Scientist: What stands out on this target, a DinB family protein from Cytophagia, is a proline, a histidine and a second proline in a row, where a strand runs out into a loop. A 63-residue helical minibinder is modelled against that ridge. The sequences are:
Target: MTQPELVIFLQQKCNGVSETLLHVSETMFWHKPTPEAWSIAENVQHLVQSALPVVRLLNAQRQVLLERFGKTTAPSRSYEEVVLAYKTVLATGVKASGNFLPQIAEEADQKSLNNTFEQTNAALVESTSKWSEAELNEYIIPHPVLGSLTVREMLYFTAYHNQHHHEKIMFLSKLQF
Starting binder: MTIEEMLEFIRKNAKNGEEPMEYSLKFYAEYLKGNSEKYLEFLAKVFKEFFGLEPDYYLPFLN

This is the structural model for those sequences.
């Protein structure tokens, strides 16, 4: 996927979530199907919490990234290869306790969470557009289960992660309770 | 295997962006499956020592 295609791809994945959220009632937004399952609100907050570190790194100075994480000459994997690698690790059953849960402020409401999601994704897309083809393949950032990813590969993960939680949001939005 | 032994293996063999670090993260994720507490302690120590990153950076990527 070229850099311009990646920018469009990220935008499409984020817009898909936002479009679904336009049709979600307040009751549906907060409903948890079981105590252990996430609500739509929790899926939205989780996507915000996963995107913010990526936005911060994309806006860091290139020299800071180089000094902390280095560069690679290895070619970036494809979107499909990154998705397969992530799914394969998740299938091992690795789980985080407590700290993994979305952190929703007590005063948060649907409008504020949706606005934060849209602002975070606008920042993600804008920040990605400032990266060149060469930079996307050469700079690396660490992922806890996939190892050091090129910036291109981390953006593939971010796009898939939006799709994955979008599917959960769509499923939840169709429940009758 | 202790977390210090895991860290020592990584110190000896890995650098940022090199295959030994990626191998170690994947290997120890599999080795520590079913022990979330020890896995999270391992990640906290690895990320702090080798990347200077705290758990709020990487925890959202685990789900």
């Amino acid at each position: 996927m070229t850099q311009p295609e990646l920018v469009i791809f990220l935008q499409q994945k984020c817009n898909g979530v936002s479009e679904t959220l336009l049709h979600v009632s307040e009751t549906m937004f907060w409903h948890k199907p079981t105590p252990e399952a996430w609500s739509i609100a929790e899926n939205v907050q989780h996507l915000v919490q996963s995107a913010l570190p990526v936005v911060r790194l994309l806006n860091a100075q290139r020299q800071v990234l180089l000094e902390r994480f280095g560069k690679t000459t290895a070619p970036s994997r494809s979107y499909e290869e990154v998705v397969l690698a992530y799914k394969t690790v998740l299938a091992t059953g690795v789980k985080a306790s407590g700290n993994f849960l979305p952190q929703i402020a007590e005063e948060a409401d649907q409008k504020s969470l949706n606005n934060t999601f849209e602002q975070t994704n606008a920042a993600l897309v804008e920040s990605t557009s400032k990266w060149s083809e060469a930079e996307l393949n050469e700079y690396i950032i660490p992922h806890p289960v996939l190892g050091s990813l090129t910036v291109r590969e981390m953006l593939y993960f971010t796009a898939y992660h939006n799709q994955h939680h979008h599917e959960k949001i769509m499923f939840l939005s169709k429940l009758q309770f | 295997m202790t977390i210090e032994e895991m860290l020592e293996f990584i110190r000896k063999n890995a650098k940022n962006g090199e295959e030994p670090m990626e191998y170690s993260l994947k290997f120890y994720a599999e080795y520590l499956k079913g022990n979330s507490e020890k896995y999270l302690e391992f990640l906290a120590k690895v990320f702090k020592e080798f990347f200077g990153l705290e758990p709020d950076y990487y925890l959202p990527f685990l789900n």
What should I keep in mind as we go through the mutations?

Colleague: That nothing here is measured. The structures are computed, and every effect on binding comes from a prediction model, not a lab test. The ridge is P142, H143 and P144 on the target, and the starting design is our first parent.

Scientist: The first mutant is K26M+F51T. Binder K26, on helix 2, sits near the target's R77, like charge facing like. Binder F51, at the end of helix 3, packs against F69 and P142, and its backbone hydrogen-bonds to R68. What happens?

Colleague: It is predicted to bind worse, so the parent stays. The model finds no reliable placement for either new residue, so there are no new contacts to read. Threonine is smaller than phenylalanine and not aromatic, which may cost packing, but the pair can't be separated.

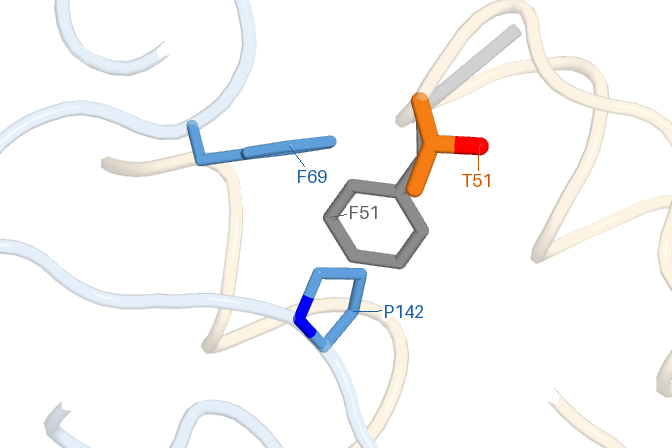
F51T on the binder, laid onto the earlier design's pose, with the old side chain gray, the new one orange and target residues F69 and P142 blue. Here and below, any dashes link polar atoms that lie close in one sampled model; only those that persist from model to model count as bonds in the text.

Scientist: Next is L62K alone. L62 is on helix 4 and rests against the target's F100 and P144. Does a lysine work there?

Colleague: The mutant ranks lower, and the parent is unchanged. Again the new side chain has no dependable position. A likely reason is that a charged group is a poor match for a greasy patch of phenylalanine and proline.

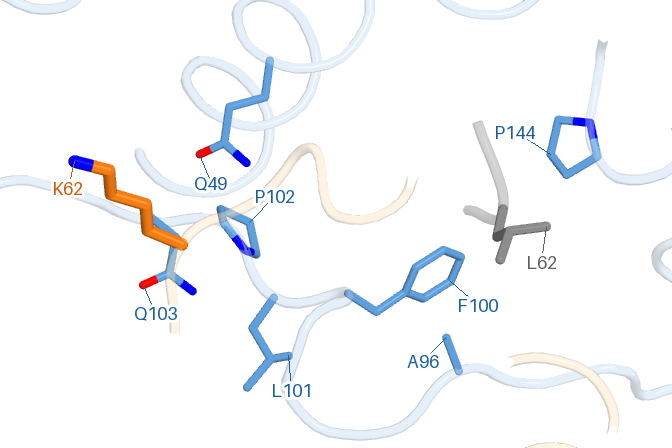
L62K on the binder, laid onto the earlier design's pose, near target residues F100 and P144.

Scientist: Then G17A, in the loop before helix 2. G17 has no steady contact with the target. Can one methyl group matter?

Colleague: The modelled interaction gets much stronger, and this mutant becomes the parent. A17 itself only comes near F69, G70, I140 and S148. The larger changes are next door: E18 now hydrogen-bonds to T72 and packs on S148, and M21 reaches P142, while the backbone bonds from F51 and G52 to R68 disappear. Alanine allows the backbone less freedom than glycine, so it may steady the start of helix 2.

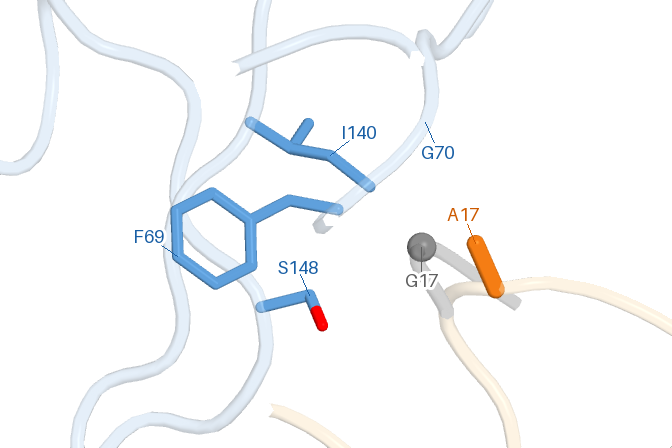
G17A on the binder, with target residues F69, G70, I140 and S148.

Scientist: On that new parent, E18D+L53Y. E18 has the contacts with T72 and S148 you just described, and L53, in the loop before helix 4, packs on F69 and P142.

Colleague: This one is predicted to bind far worse, so it isn't carried forward. Neither new residue is placed with confidence. Aspartate is shorter than glutamate and tyrosine is bulkier than leucine; either could be at fault, and the pair doesn't say which.

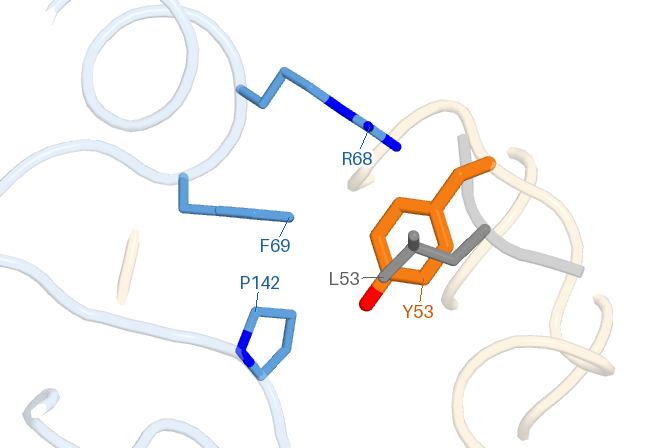
L53Y on the binder, with target residues R68, F69 and P142.

Scientist: Now a triple mutant, A29K+L59A+F61L. A29, on helix 2, has no steady contact. On helix 4, L59 packs on F100, and F61 packs on S50, V54, H143, P144 and F157.

Colleague: It ranks higher and becomes the parent. K29 still touches nothing steadily, A59 stays on F100, and L61 keeps all of F61's partners except V54. Elsewhere L25 gains L146 and G147, and Y28 gains T92. Perhaps the smaller side chains let helix 2 sit closer, but no single mutation can take the credit.

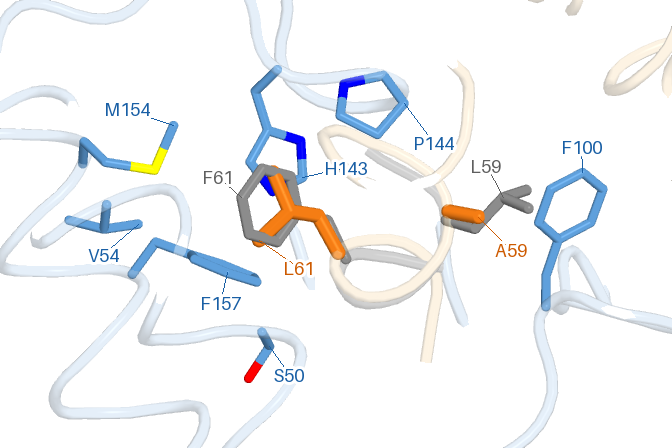
L59A and F61L on the binder, with target residues including S50, F100, H143, P144 and F157.

Scientist: Y39F+N63D comes next. The side chain of Y39, on helix 3, hydrogen-bonds to the backbone of P144. N63, the last residue, packs on W38 and K95, its backbone bonds to Y86 and H165, and its side chain bonds to the backbone of A96.

Colleague: The modelled interaction gets much weaker, and the parent stays. F39 has no hydroxyl, so the bond to P144 goes and it packs on V94 instead. D63 finds new partners: L90, H164, H165, a salt bridge to K168, and a backbone-to-backbone bond with A96. L25 loses G147. The lost hydroxyl is a plausible cost, though D63 may matter as much.

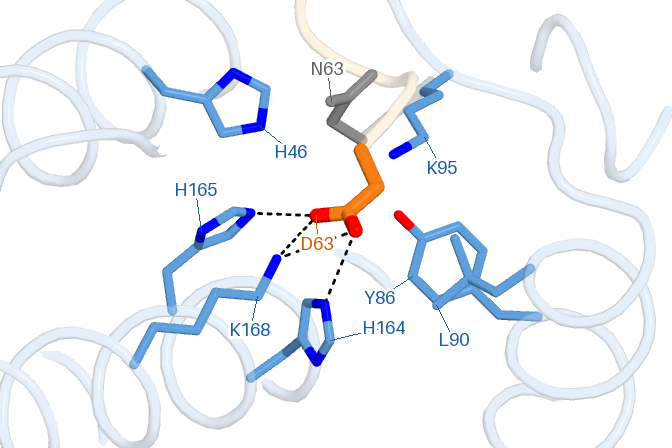
N63D on the binder, with target residues including L90, H164, H165 and K168.

Scientist: What about S36R+F51Y+N63H? The side chain of S36, on helix 3, bonds to the backbone of K95. F51 packs on F69 and P142, and N63 is as before.

Colleague: It is predicted to bind worse, and the parent holds. R36 bonds to the backbones of K95 and A96 and packs on S97, and Y51 keeps F51's partners. H63 keeps its backbone bonds and packs on W38 and H46, but loses K95 and the side-chain bond to A96. E18 loses T72, and L25 loses L146 and G147. Losing asparagine's amide may contribute, but three changes are mixed here.

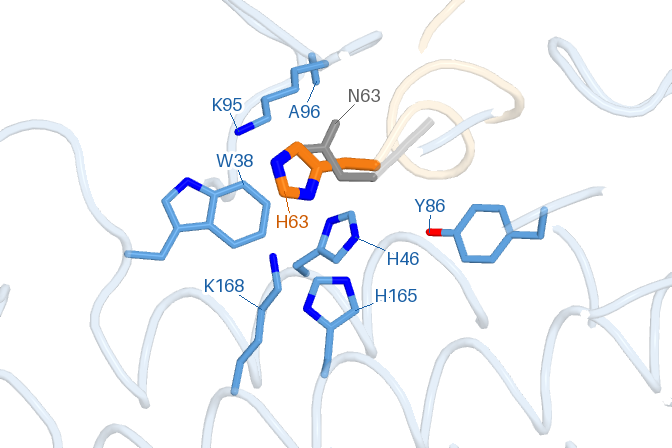
N63H on the binder, with target residues including W38, H46, Y86 and H165.

Scientist: Then two tryptophans on helix 4, P55W+Y57W. P55 packs on F100. Y57 packs on P53 and L57, and its side chain bonds to the backbone of P142.

Colleague: The mutant ranks far lower and is set aside. W55 covers F100 and P144, but W57 keeps only P53 and loses the bond to P142. At a distance, E18 loses T72 and S148, and L25 loses L146. Two bulky rings may be too much for this space, though their effects can't be told apart.

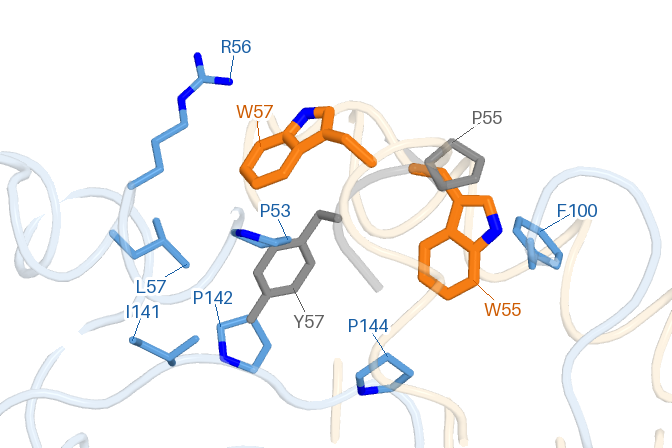
P55W and Y57W on the binder, with target residues including P53, L57, F100 and P142.

Scientist: E18Q, by itself. In the parent, E18 bonds to T72 and packs on I140 and S148.

Colleague: The modelled interaction gets weaker, so glutamate stays. Q18 keeps the packing, but its side chain now bonds to the backbone of K71 instead of to T72. Glutamine is about the same size but uncharged, so the negative charge probably matters here.

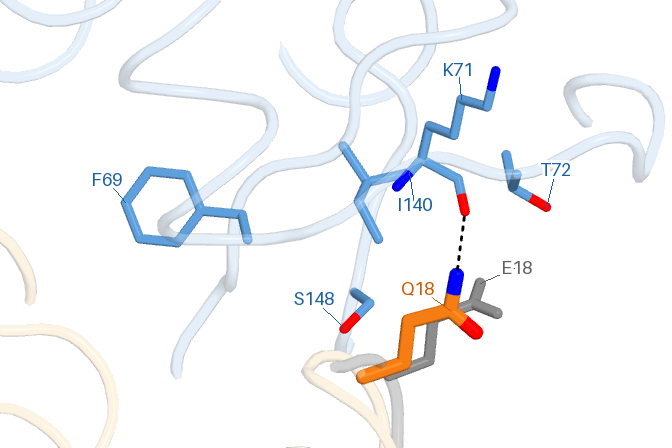
E18Q on the binder, with target residues K71, T72, I140 and S148.

Scientist: Can N63D be judged alone? N63 still has W38, K95, Y86, H165 and A96 as partners.

Colleague: Yes, and it is predicted to bind far worse; the parent is unchanged. D63 is left with only slight proximity to W38, K95 and A96, and L25 loses G147. The two side chains are nearly the same size, so the likely loss is the neutral amide that bonds to A96's backbone.

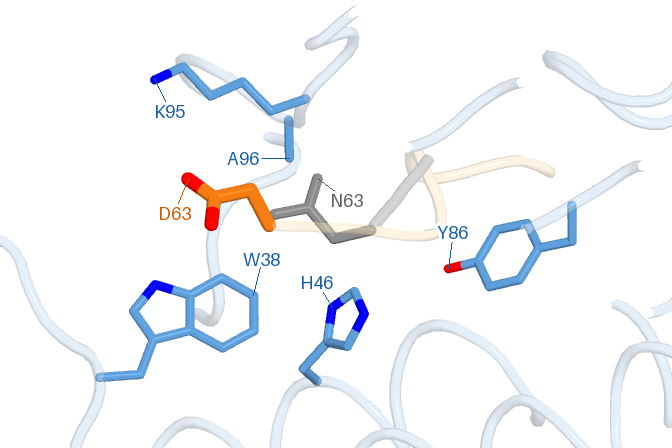
N63D on the binder, with target residues W38, H46, Y86, K95 and A96.

Scientist: The same mutation returns in S36N+Y58W+N63D. S36 bonds to the backbone of K95, and Y58, on helix 4, packs on P144.

Colleague: This mutant ranks about level with the parent, which therefore stays. N36 keeps the K95 bond, and W58 covers F100 as well as P144. D63 takes up L90, H164, K168 and the backbone of A96. Y39 gains V94 and V145, and Y57 gains P142, while E18 loses T72 and S148 and Y28 loses T92. Tryptophan's larger aromatic surface may make up for losses elsewhere.

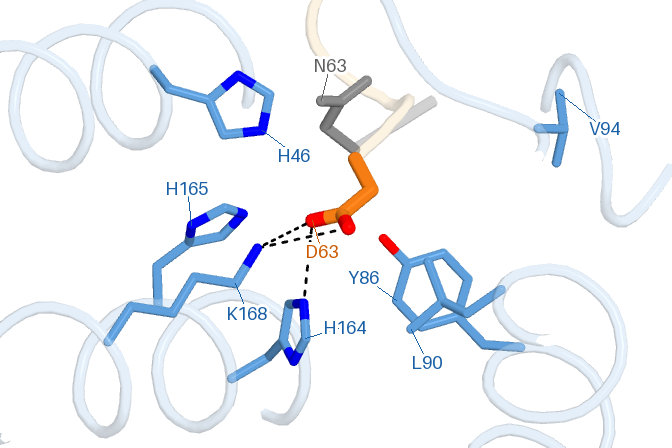
N63D on the binder, with target residues including L90, H164 and K168.

Scientist: And without the change at 36, just Y58W+N63D?

Colleague: Again there is no real difference in predicted binding, and the parent stays. W58 still covers F100 and P144, D63 has the same new partners, and the backbone of L62 gains a bond to H46. As D63 alone ranks far lower, W58 seems to offset its cost, probably through that wider aromatic contact.

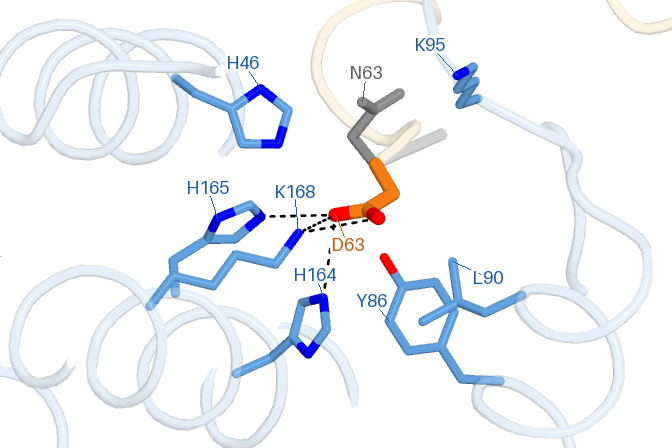
N63D on the binder, with target residues including L90, H164, H165 and K168.

Scientist: E18D+L40Y+L61Y next. E18 has T72, I140 and S148. L40, on helix 3, only skirts the stretch from K95 to S97 and F100. L61 packs on S50, H143, P144 and F157.

Colleague: It is predicted to bind far worse, and the parent holds. Y40 packs on K95 and F100 and bonds to K95's backbone; Y61 keeps L61's packing and adds a bond to S50's backbone. But D18 loses T72 and keeps only faint contact with I140 and S148, and N63 loses K95 and A96. Aspartate's shorter reach is one likely cause, unproven in a triple.

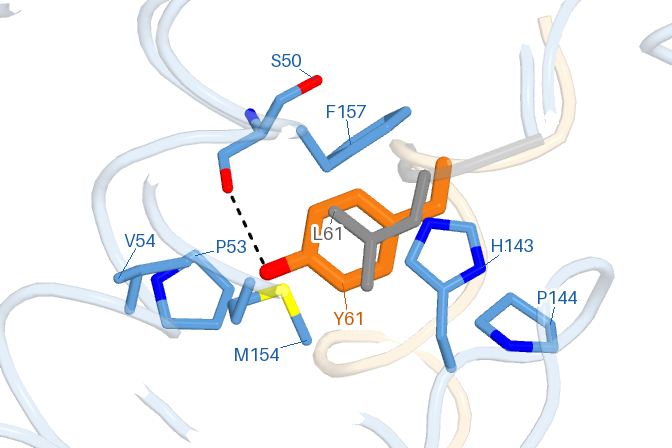
L61Y on the binder, with target residues including S50, H143, P144 and F157.

Scientist: S36N on its own, then. S36 has that one bond, to the backbone of K95.

Colleague: The modelled interaction gets much weaker, so serine stays. N36 makes the same bond, and Y39 even gains V94. However, L25 loses L146, and Y28 and K33 both lose T92. Asparagine is larger, which may shift the helices slightly, but the contacts don't fully explain so large a drop.

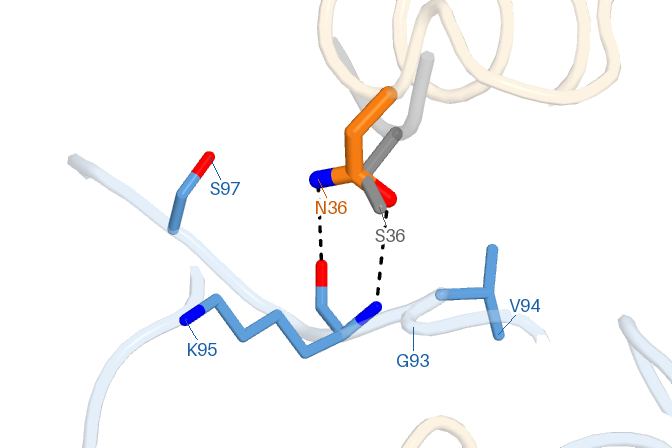
S36N on the binder, with target residues G93, V94, K95 and S97.

Scientist: Does E22D+S36N change that? E22, on helix 2, has no steady contact in this parent.

Colleague: It still ranks lower than the parent, which is kept. D22 touches nothing steadily, N36 keeps the K95 bond, Y39 gains V94 and K33 loses T92. Asparagine's extra size remains the simplest guess.

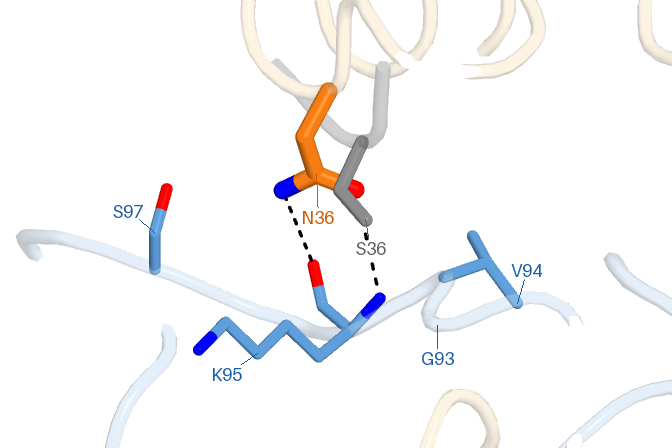
S36N in the E22D+S36N mutant, with target residues G93, V94, K95 and S97.

Scientist: Now E18Q+N63D, both at positions we have seen, with the parent's contacts unchanged.

Colleague: Predicted binding is far worse, and the parent stays. Q18 this time keeps T72, I140 and S148. D63 pairs with K168 and bonds to H164, H165 and A96's backbone, and it packs on L90. L62's backbone gains H46, but L61 loses F157. The added salt bridge evidently doesn't rescue the design; the missing neutral amide at 63 is again a likely cost.

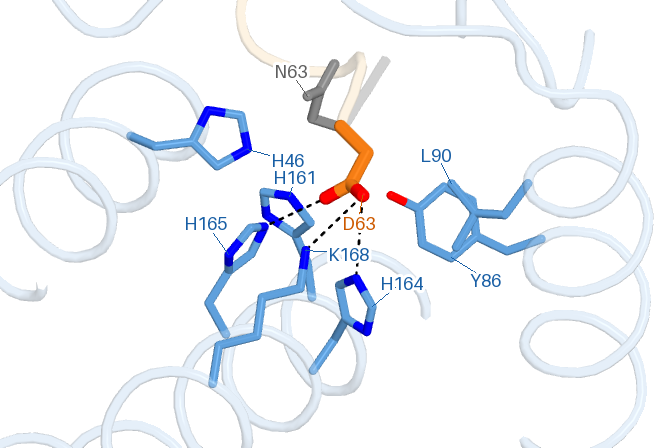
N63D in the E18Q+N63D mutant, with target residues including L90, H164, H165 and K168.

Scientist: L43D+Y57H+P60K? L43, on helix 3, packs on P144. Y57 has P53, L57 and the P142 backbone, and P60, on helix 4, packs on Q49 and S50.

Colleague: The mutant ranks far lower, and the parent is untouched. None of the three new residues is placed reliably. Putting charge where leucine met proline is a likely problem, but the three can't be separated.

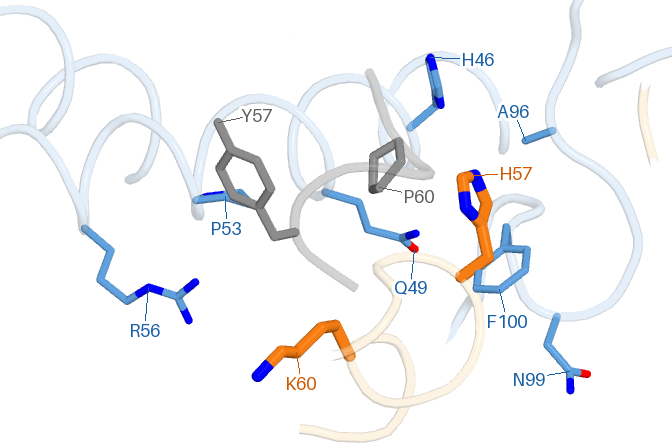
Y57H and P60K on the binder, laid onto the earlier design's pose, near target residues including Q49, P53 and F100.

Scientist: And K33I+A59V? K33, in the loop between helices 2 and 3, packs on T92, and A59 packs on F100.

Colleague: It is predicted to bind better and becomes the parent. I33 stays on T92 and V59 on F100, while N63 loses W38 and its backbone bond to Y86. The contact list doesn't explain the gain; more greasy surface at both positions is a reasonable guess.

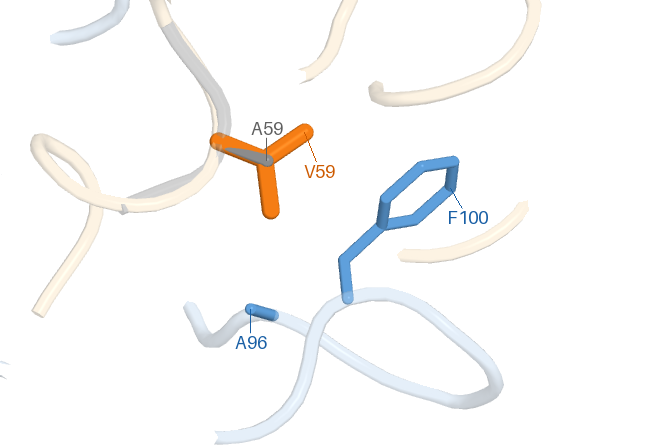
A59V on the binder, with target residues A96 and F100.

Scientist: So which design ends up on top?

Colleague: That last mutant, which is predicted to bind far better than the starting design. It carries G17A, A29K, K33I, L59V and F61L.
Final binder: MTIEEMLEFIRKNAKNAEEPMEYSLKFYKEYLIGNSEKYLEFLAKVFKEFFGLEPDYYVPLLN

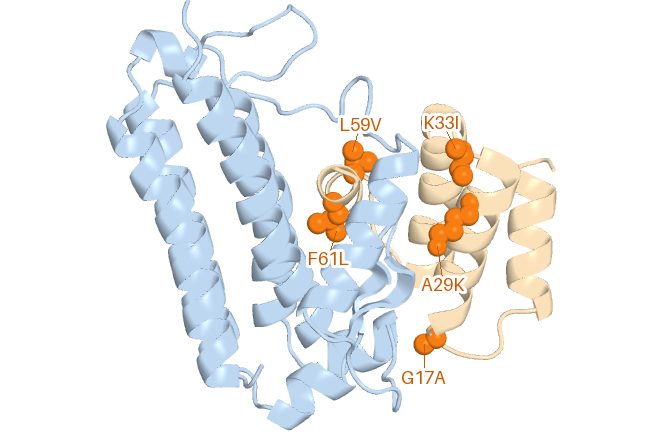
The whole final complex, with the target pale blue, the binder pale orange and the side chains that differ from the start as orange spheres.

Scientist: What does this target want from a binder, then?

Colleague: The predictions favor a greasy, partly aromatic face against P142 and P144. In the final model L43, F47, F51, Y57, Y58 and L61 supply it. Y57 and Y39 also use their side chains to bond to the ridge's backbone, and mutants lacking either tyrosine rank far lower, though always with other changes present. Around F100, keep 59 and 62 nonpolar: lysine at 62 fails on its own, while the changes at 59 came only in groups.

Scientist: And the polar positions?

Colleague: Position 18 favors glutamate, for T72. Glutamine alone ranks lower, and aspartate appears only in mutants that do far worse. Position 63 favors asparagine, bonded to A96's backbone; aspartate alone is costly, and only alongside Y58W does it draw level. Position 36 favors small serine, since asparagine alone ranks far lower despite keeping the K95 bond. Alanine at 17 is the clearest single gain.

Scientist: What should a designer avoid?

Colleague: Charge on the greasy patches, and trusting a new contact for its own sake. D63 gains a salt bridge to K168 in several mutants, yet none ranks above its parent. Whether any of these designs really binds is still unknown.